# A nanobody interface with a rhodanese domain

The target is a rhodanese domain-containing protein from Pancrustacea.

Target sequence: MGDETTPEIEYEALAAGVKDGSLIVIDVRNPEEIASQGRIPGSINIPLPEVPDVFKNLSDEEFASRFGFNKKSSKPLVFSCRSGRRAEAAIDNLLPFGLPNNYLLYRGSWSDWVEKGGEVEQA

Starting nanobody (both chains numbered sequentially): EVQLVESGGGLVQPGGSLRLSCVGSGRTSDMLFMGWYRQAPGQEPEFLARIFRNGFIEYADSVKGRFTISRDLAKSTVYLQMDYLKPEDTAVYYCNAFVISSAEQAWGQGTQVTVSS

This is the structural model for those sequences.
């Protein structure tokens, strides 16, 4: 059996990976939250309700055109929201598809990023 | 810091087999994936195979059907079984892993595989 728990990434590693481009942050907050609060630099907003459909139903080409990265990227996909619940739900909804296999959960999410003094990109 | 140590390389005749091993010093729970690359002189590194923490396996098309990746979670070890080896498989073989706690890829020092009559 493989590891059954969702792997989690902490602020310090996430900030390093954001800076050097070694991972992709998927922010599942709604667009109003992004517009009013800002975002983790370079993060890609895919609101939680859209996550299952875009990962399951878009072709690789359509996905890349909409989101600017390959659905089958080998870079880790880090899921974030405001406080972790929506990010974990997004991952749980994707695991049955077998894609992507490179998930990480940023459980502290936006709240932790701000608390730790992370760089903020305005929407 | 995670260290990766490869073993099992050597000289083998065409059509032969080798099994490479890679032992990591870190916990398997801290590695999103472990895998293998190879590099021949003057060539770009080539991805071969990786196994993700959840058990999913990815192979490069060039080795699918000939190479098999596997692991022993208790020993933090990944293996590459290489069958039907050809002279073009001659290269230095590198183990790698993505370390979650640092968001970095770790690399071994490599093991030479030479396929020659």
């Amino acid at each position: 059996m493989g590891d059954e728990t969702t792997p989690e990434i902490e602020y310090e590693a996430l900030a390093a990976g954001v800076k050097d481009g070694s991972l992709i942050v998927i922010d599942v907050r709604n667009p109003e939250e992004i517009a009013s609060q800002g975002r983790i630099p370079g993060s890609i907003n895919i609101p939680l309700p859209e996550v299952p459909d875009v990962f399951k139903n878009l072709s690789d080409e359509e996905f890349a055109s909409r989101f600017g990265f390959n659905k089958k990227s080998s870079k880790p996909l880090v899921f974030s929201c405001r406080s972790g619940r929506r990010a974990e739900a997004a991952i749980d909804n994707l695991l049955p598809f077998g894609l992507p296999n490179n998930y990480l959960l940023y459980r502290g999410s936006w709240s932790d990023w701000v608390e730790k003094g992370g760089e903020v990109e305005q929407a | 810091e995670v260290q990766l140590v490869e073993s099992g390389g050597g000289l083998v005749q065409p059509g032969g087999s080798l099994r490479l091993s890679c032992v990591g010093s870190g916990r398997t729970s801290d590695m999103l994936f472990m895998g293998w690359y190879r590099q021949a002189p003057g060539q770009e590194p080539e991805f071969l195979a990786r196994i993700f923490r959840n058990g999913f396996i990815e192979y490069a098309d060039s080795v699918k059907g000939r190479f098999t990746i596997s692991r022993d979670l208790a020993k933090s070890t990944v293996y590459l079984q290489m069958d039907y080896l050809k002279p073009e498989d001659t290269a230095v073989y590198y183990c790698n892993a993505f370390v979650i706690s640092s968001a970095e890829q770790a690399w071994g020092q490599g093991t030479q595989v030479t396929v020659s009559s």

None of these nanobodies was made or assayed, so every structure and binding outcome is a computed prediction.

## Trial 1: L32K/A103L

The L32K/A103L variant is expected to be a much weaker binder than the starting sequence. In the parent, L32 of CDR1 rests against target P76, N102 and L104, while A103 of CDR3 touches target A13 and hydrogen-bonds through the backbone to S22. The variant has no reliable bound pose. Lysine may bring a charge into a largely nonpolar patch, or leucine may crowd the helix carrying A13.

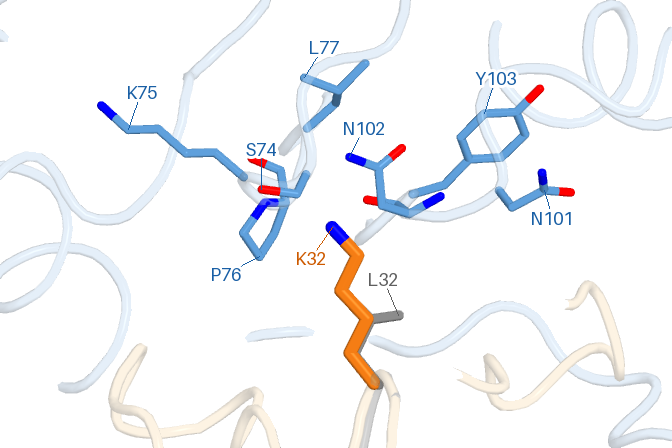
L32K near target P76, N102 and Y103, with the old side chain gray, the new one orange and target residues blue. Only one of the repeated predictions is pictured each time, with dashes for its possible hydrogen bonds; the text counts only contacts that most of the models share.

## Trial 2: R50D/R53F

With R50D/R53F, both in CDR2, the design ranks far lower. The parent's R53 lies against target D3 and P7, forming a salt bridge with D3 and a hydrogen bond to T5; R50 only grazes target S74. Phenylalanine can make neither polar interaction, and aspartate reverses the charge at 50. Either could matter, since no convincing complex emerges to inspect.

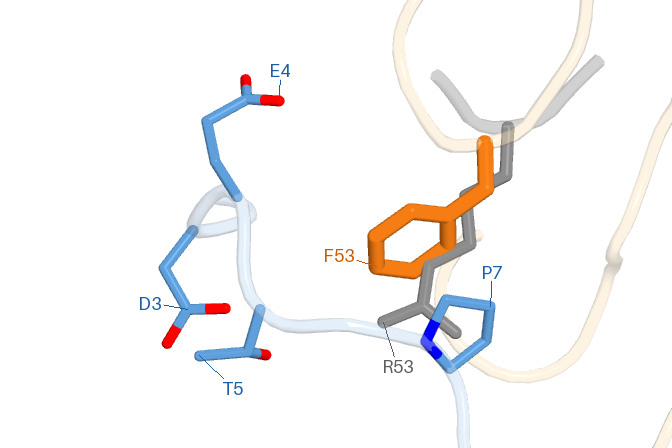
R53F beside target D3, E4, T5 and P7.

## Trial 3: F98H/I100L

The CDR3 pair F98H/I100L is predicted to be very harmful. Binder F98 covers target P76, and I100 sits against target I9 and L104. Histidine is smaller and more polar than phenylalanine, while leucine moves isoleucine's branch point outward. These hydrophobic contacts may depend on exact shape, though the variant's placement is too uncertain to tell.

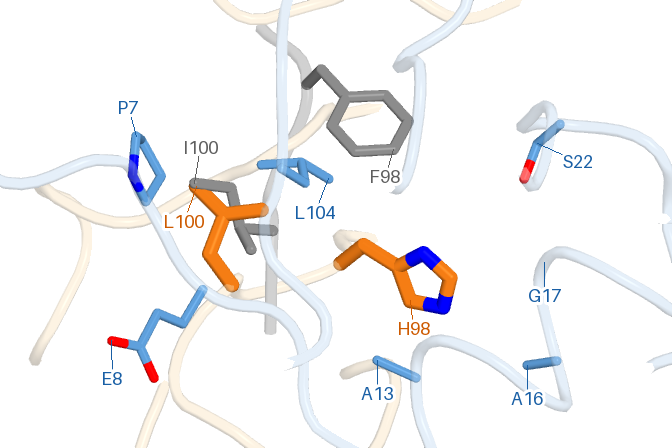
F98H and I100L with target P7, A13, S22 and L104.

## Trial 4: L32G/F56Y

L32G/F56Y ranks far below the parent sequence, with no dependable pose. Glycine removes the side chain that meets target P76, N102 and L104, and loosens the CDR1 backbone. Tyrosine merely adds a hydroxyl to the CDR2 ring beside target N101. Glycine is the more drastic change and the likelier cause, but it is not tried alone.

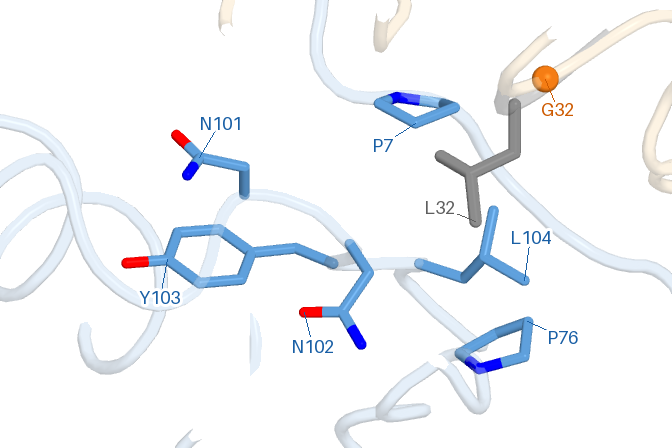
L32G facing target P76, N102 and L104.

## Trial 5: R53W/F98W

R53W/F98W is expected to make a much stronger binder. W53 gives up arginine's salt bridge to target D3 and hydrogen bond to T5. Instead it lies along target E4, T5, T6 and P7 and hydrogen-bonds to the backbone of N101. W98 keeps the contact with target P76 and extends to L23 and L104. Elsewhere, binder N54 now meets target N101, and binder I100 reaches P7.

Tryptophan offers a broad face that suits proline and leucine, together with a ring NH that can donate a hydrogen bond. The wider coverage plausibly outweighs an exposed salt bridge, although the gain cannot be divided between the mutations. Both enter the parent sequence.

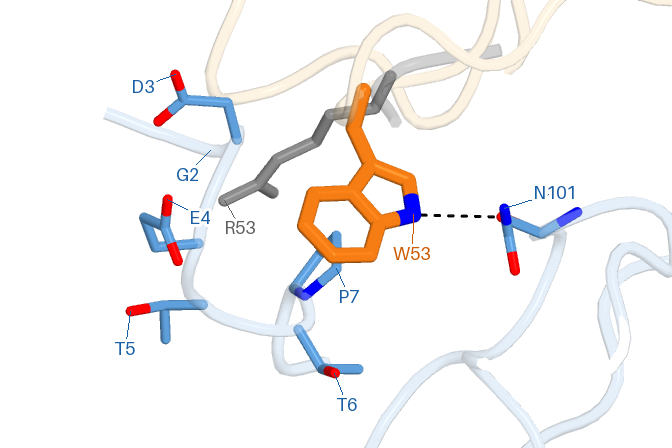
R53W alongside target D3, E4, T5, T6, P7 and N101.

## Trial 6: W98Q/A103W

The design ranks far lower with W98Q/A103W. Q98 holds no lasting contact with the target. W103 spreads over target I9, A13, A16 and G17, hydrogen-bonds to S22, and reaches L23, P76 and L104, the residues W98 had covered. Meanwhile, binder L32 loses target N102, and W53 loses its hydrogen bond to the N101 backbone.

A ring arriving from position 103 apparently cannot substitute for one at 98, perhaps because it shifts the other loops. Many contacts at a single position do not guarantee a better interface.

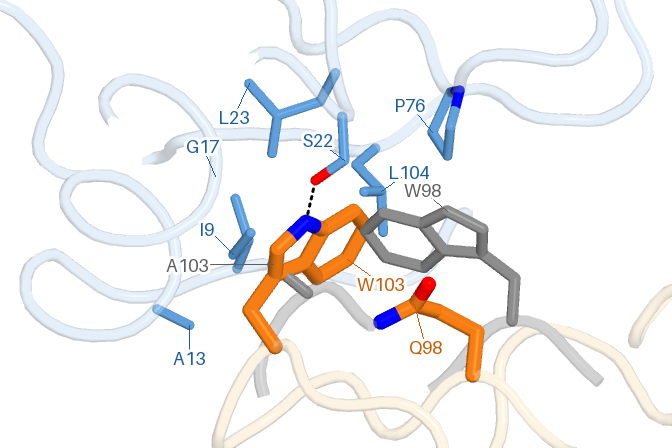
W98Q and A103W among target I9, A13, S22, L23, P76 and L104.

## Trial 7: R50Q/A103L

R50Q/A103L is predicted to do severe harm, and the binder's position becomes uncertain. Glutamine removes a charge that only skirts target S74, while leucine again enlarges the alanine beside target A13 and S22. Every enlargement at 103 has accompanied a large loss, suggesting that a small residue fits best, though each came with a second mutation.

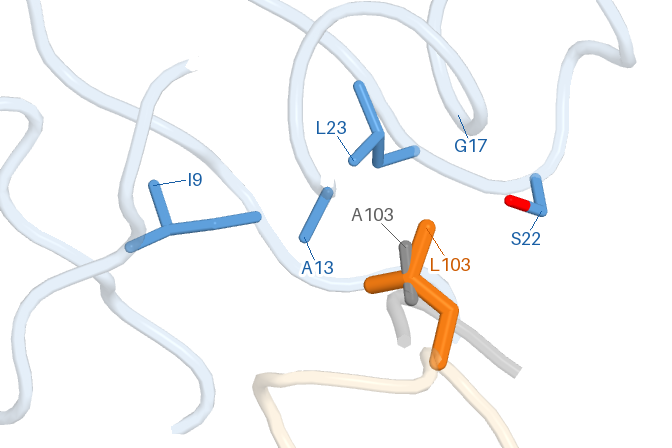
A103L next to target I9, A13, G17 and S22.

## Trial 8: F33I/F56L

A much weaker binder is expected from F33I/F56L. In the current parent, F33 of CDR1 scarcely reaches target S74, and F56 leans on target P100. Both rings become aliphatic side chains, and no credible pose remains. Such modest contacts do not explain so large a loss; the rings may help support the binder's own loops.

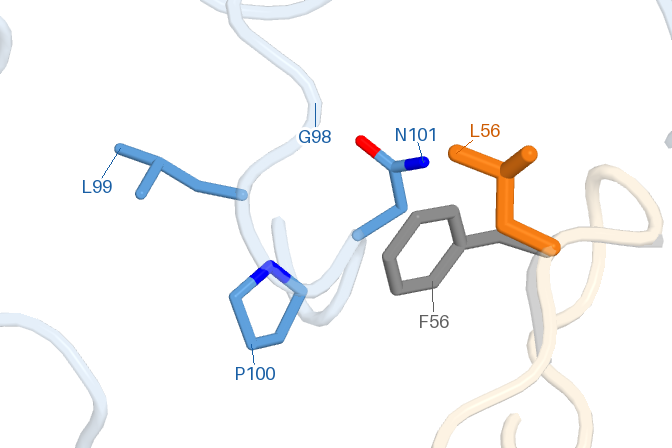
F56L near target L99, P100 and N101.

## Trial 9: F33M/S101Y

F33M/S101Y ranks far behind the parent sequence and yields no trustworthy complex. Both positions are peripheral, with F33 brushing target S74 and S101 of CDR3 brushing target A13. Tyrosine may be too bulky beside the helix, or flexible methionine may brace CDR1 poorly. The contacts leave the question open.

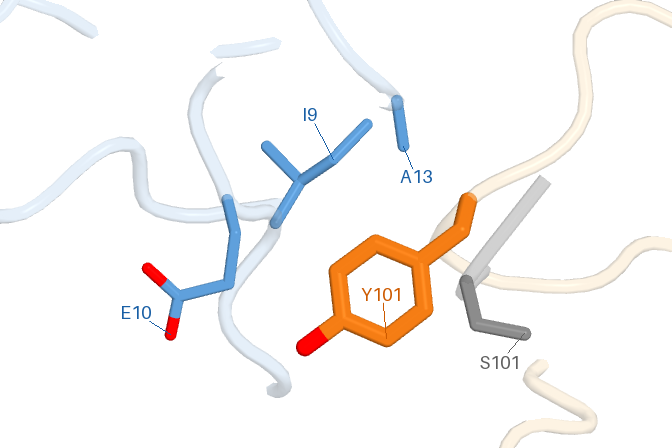
S101Y by target I9, E10 and A13.

## Trial 10: F56L/I100E

The F56L/I100E combination is predicted to be strongly harmful. Binder I100 nestles against target P7, I9 and L104, where a carboxylate would shed water with little compensation; acidic E8 and E10 also flank I9. Leucine at 56 removes the ring beside target P100. The charge mismatch is a reasonable inference, but the pose is unresolved and F56L also featured in the previous large loss at trial 8.

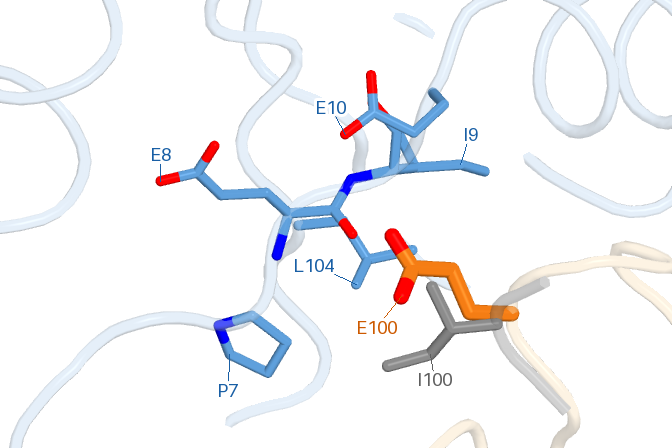
I100E amid target P7, E8, I9, E10 and L104.

## Trial 11: F33I/W98H

Introducing F33I/W98H makes the design rank much lower, without a well-defined binding mode. Histidine offers less hydrophobic surface than tryptophan for target L23, P76 and L104, and isoleucine removes the ring near target S74. The result agrees with trials 3 and 6, which also placed a smaller, polar residue at 98, although F33I may contribute.

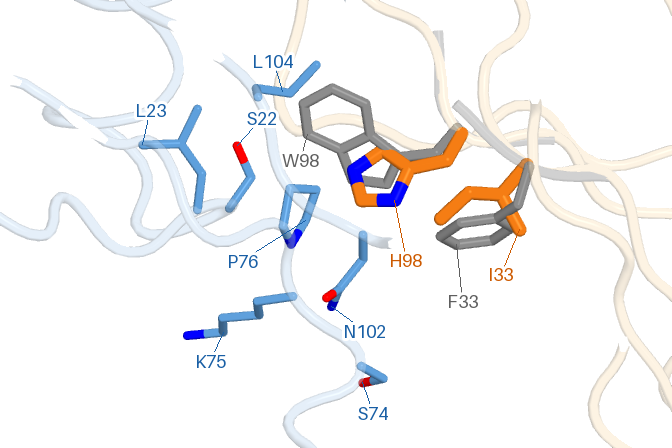
F33I and W98H with target L23, S74, P76 and L104.

## Trial 12: L32F/E104K

L32F/E104K is predicted to be helpful. F32 retains leucine's contacts with target P76, N102 and L104 and adds Y103. In CDR3, E104 had no persistent target contact, whereas K104 just reaches target D20. Binder W98 also gains target S22, while binder F52 loses N102.

The ring probably covers the strand bearing target Y103 and L104 more fully, and lysine may offer a loose attraction to D20 where glutamate would be repelled. Neither effect is isolated. Both mutations are carried into the parent sequence.

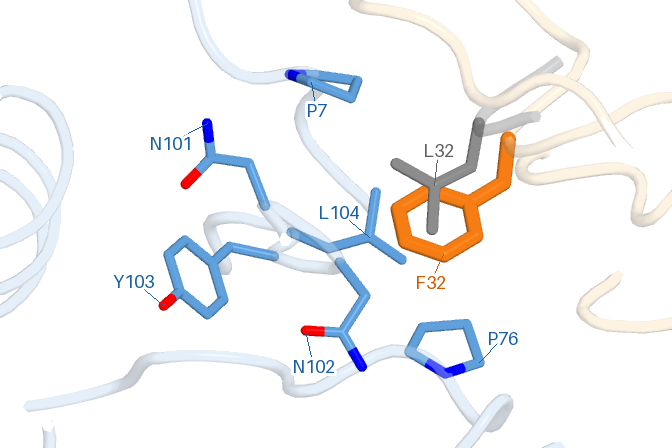
L32F against target P76, N102, Y103 and L104.

## Trial 13: R50Y/I100L

The R50Y/I100L variant is expected to bind far more weakly and cannot be placed reliably. Leucine preserves hydrophobicity at 100 but presents a different shape to target P7, I9 and L104. Tyrosine replaces the arginine at the fringe of target S74. Both I100L and the removal of R50 have accompanied earlier losses, so either may be responsible.

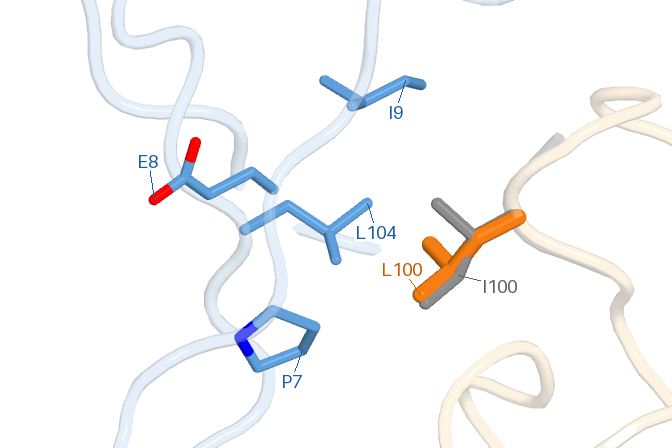
I100L close to target P7, I9 and L104.

## Trial 14: F32V/N54F

F32V/N54F ranks far lower, leaving the bound arrangement in doubt. Valine is probably too short to span target P76, N102, Y103 and L104 as F32 does. In CDR2, phenylalanine puts a bulky nonpolar ring where N54 meets target N101. Lost packing and new crowding are both plausible.

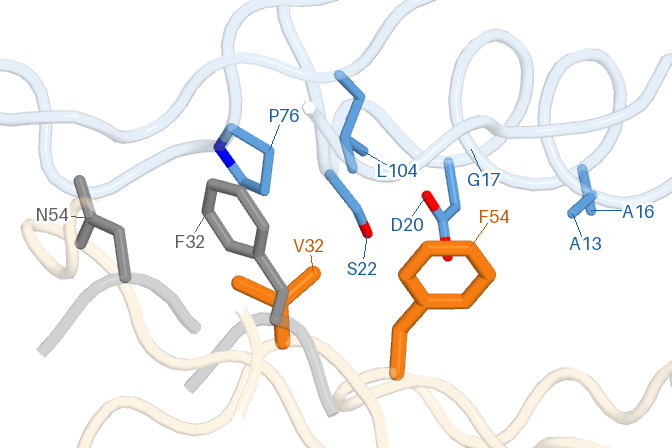
F32V and N54F, shown with target A13, D20, S22, P76 and L104.

## Trial 15: N54I/F56I

N54I/F56I is predicted to be harmful, though less so than the earlier losses. I54 still meets target N101, and I56 now does too, whereas F56 has no stable target contact in this parent. However, binder W53 loses target T5 and T6 and its hydrogen bond to the N101 backbone. Beta-branched side chains may reshape CDR2 and unseat the tryptophan, costing more than the added contact returns.

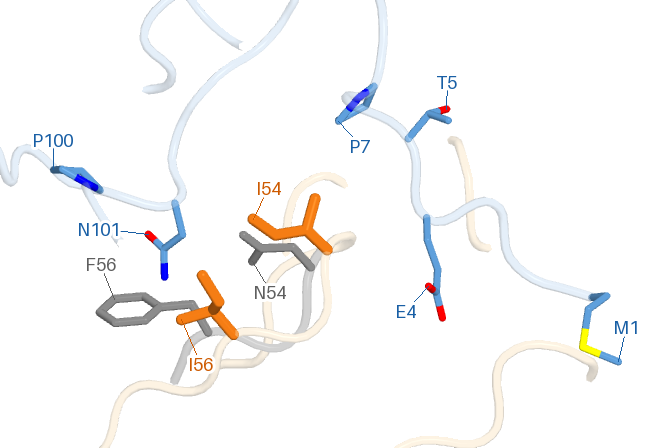
N54I and F56I near target T5, P7, P100 and N101.

## Trial 16: F32Y/W53Y

F32Y/W53Y is predicted to be harmless, ranking about level with the parent sequence. Y32 keeps phenylalanine's contacts and adds a hydrogen bond to the backbone of target N102. Y53 leaves target E4, T5 and T6, sits against P7 and N101, and hydrogen-bonds to N101 and the backbone of Y103. Binder F52 regains target N102.

The new hydrogen bonds may offset the reduced packing, or they may simply replace bonds to water. The parent sequence is retained.

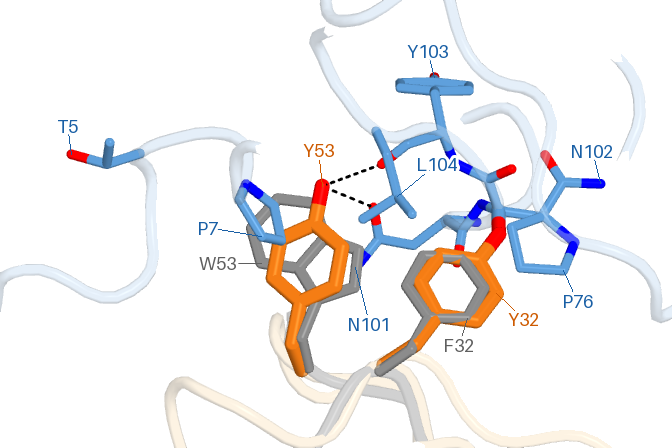
F32Y and Y53 from the W53Y mutation, among target P7, P76, N101, N102, Y103 and L104.

## What the target wants from a binder

The best design comes from trial 12 and carries L32F/R53W/F98W/E104K. It ranks far above the starting sequence, and its interface is modelled with confidence.

Final sequence: EVQLVESGGGLVQPGGSLRLSCVGSGRTSDMFFMGWYRQAPGQEPEFLARIFWNGFIEYADSVKGRFTISRDLAKSTVYLQMDYLKPEDTAVYYCNAWVISSAKQAWGQGTQVTVSS

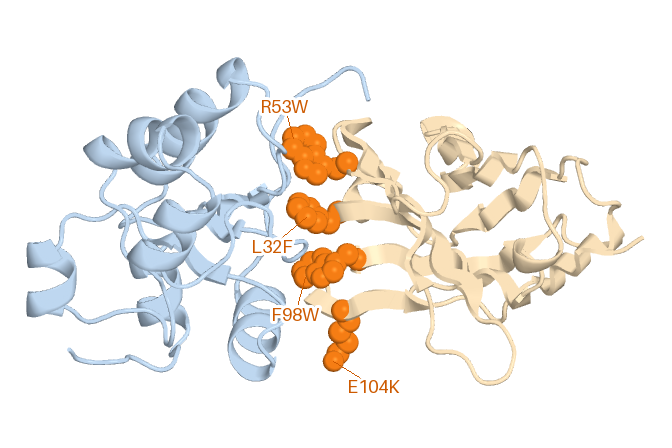
The final complex, with the target pale blue, the binder pale orange and side chains that differ from the start as orange spheres.

The predictions favor an aromatic side chain from each CDR. Binder F32 covers target P76 and N102 through L104; W53 follows target E4 through P7 and hydrogen-bonds to the N101 backbone; and W98 lies over target S22, L23, P76 and L104. Tyrosines at 32 and 53 do about as well when introduced together.

Around these rings, the predictions favor isoleucine at 100 against target P7, I9 and L104, a small alanine at 103 beside target A13 and S22, and asparagine at 54 next to target N101. Lysine at 104 is compatible with target D20, although its own contribution is unknown.

The changes to avoid appear to be small or charged residues at 32, smaller polar residues at 98, a new shape or charge at 100, and bulk at 101 or 103. Binder F33, R50 and F56 are also best left alone, since every variant altering them ranks lower despite their sparse contacts. All the mutations came in pairs, so these single-position preferences remain inferences.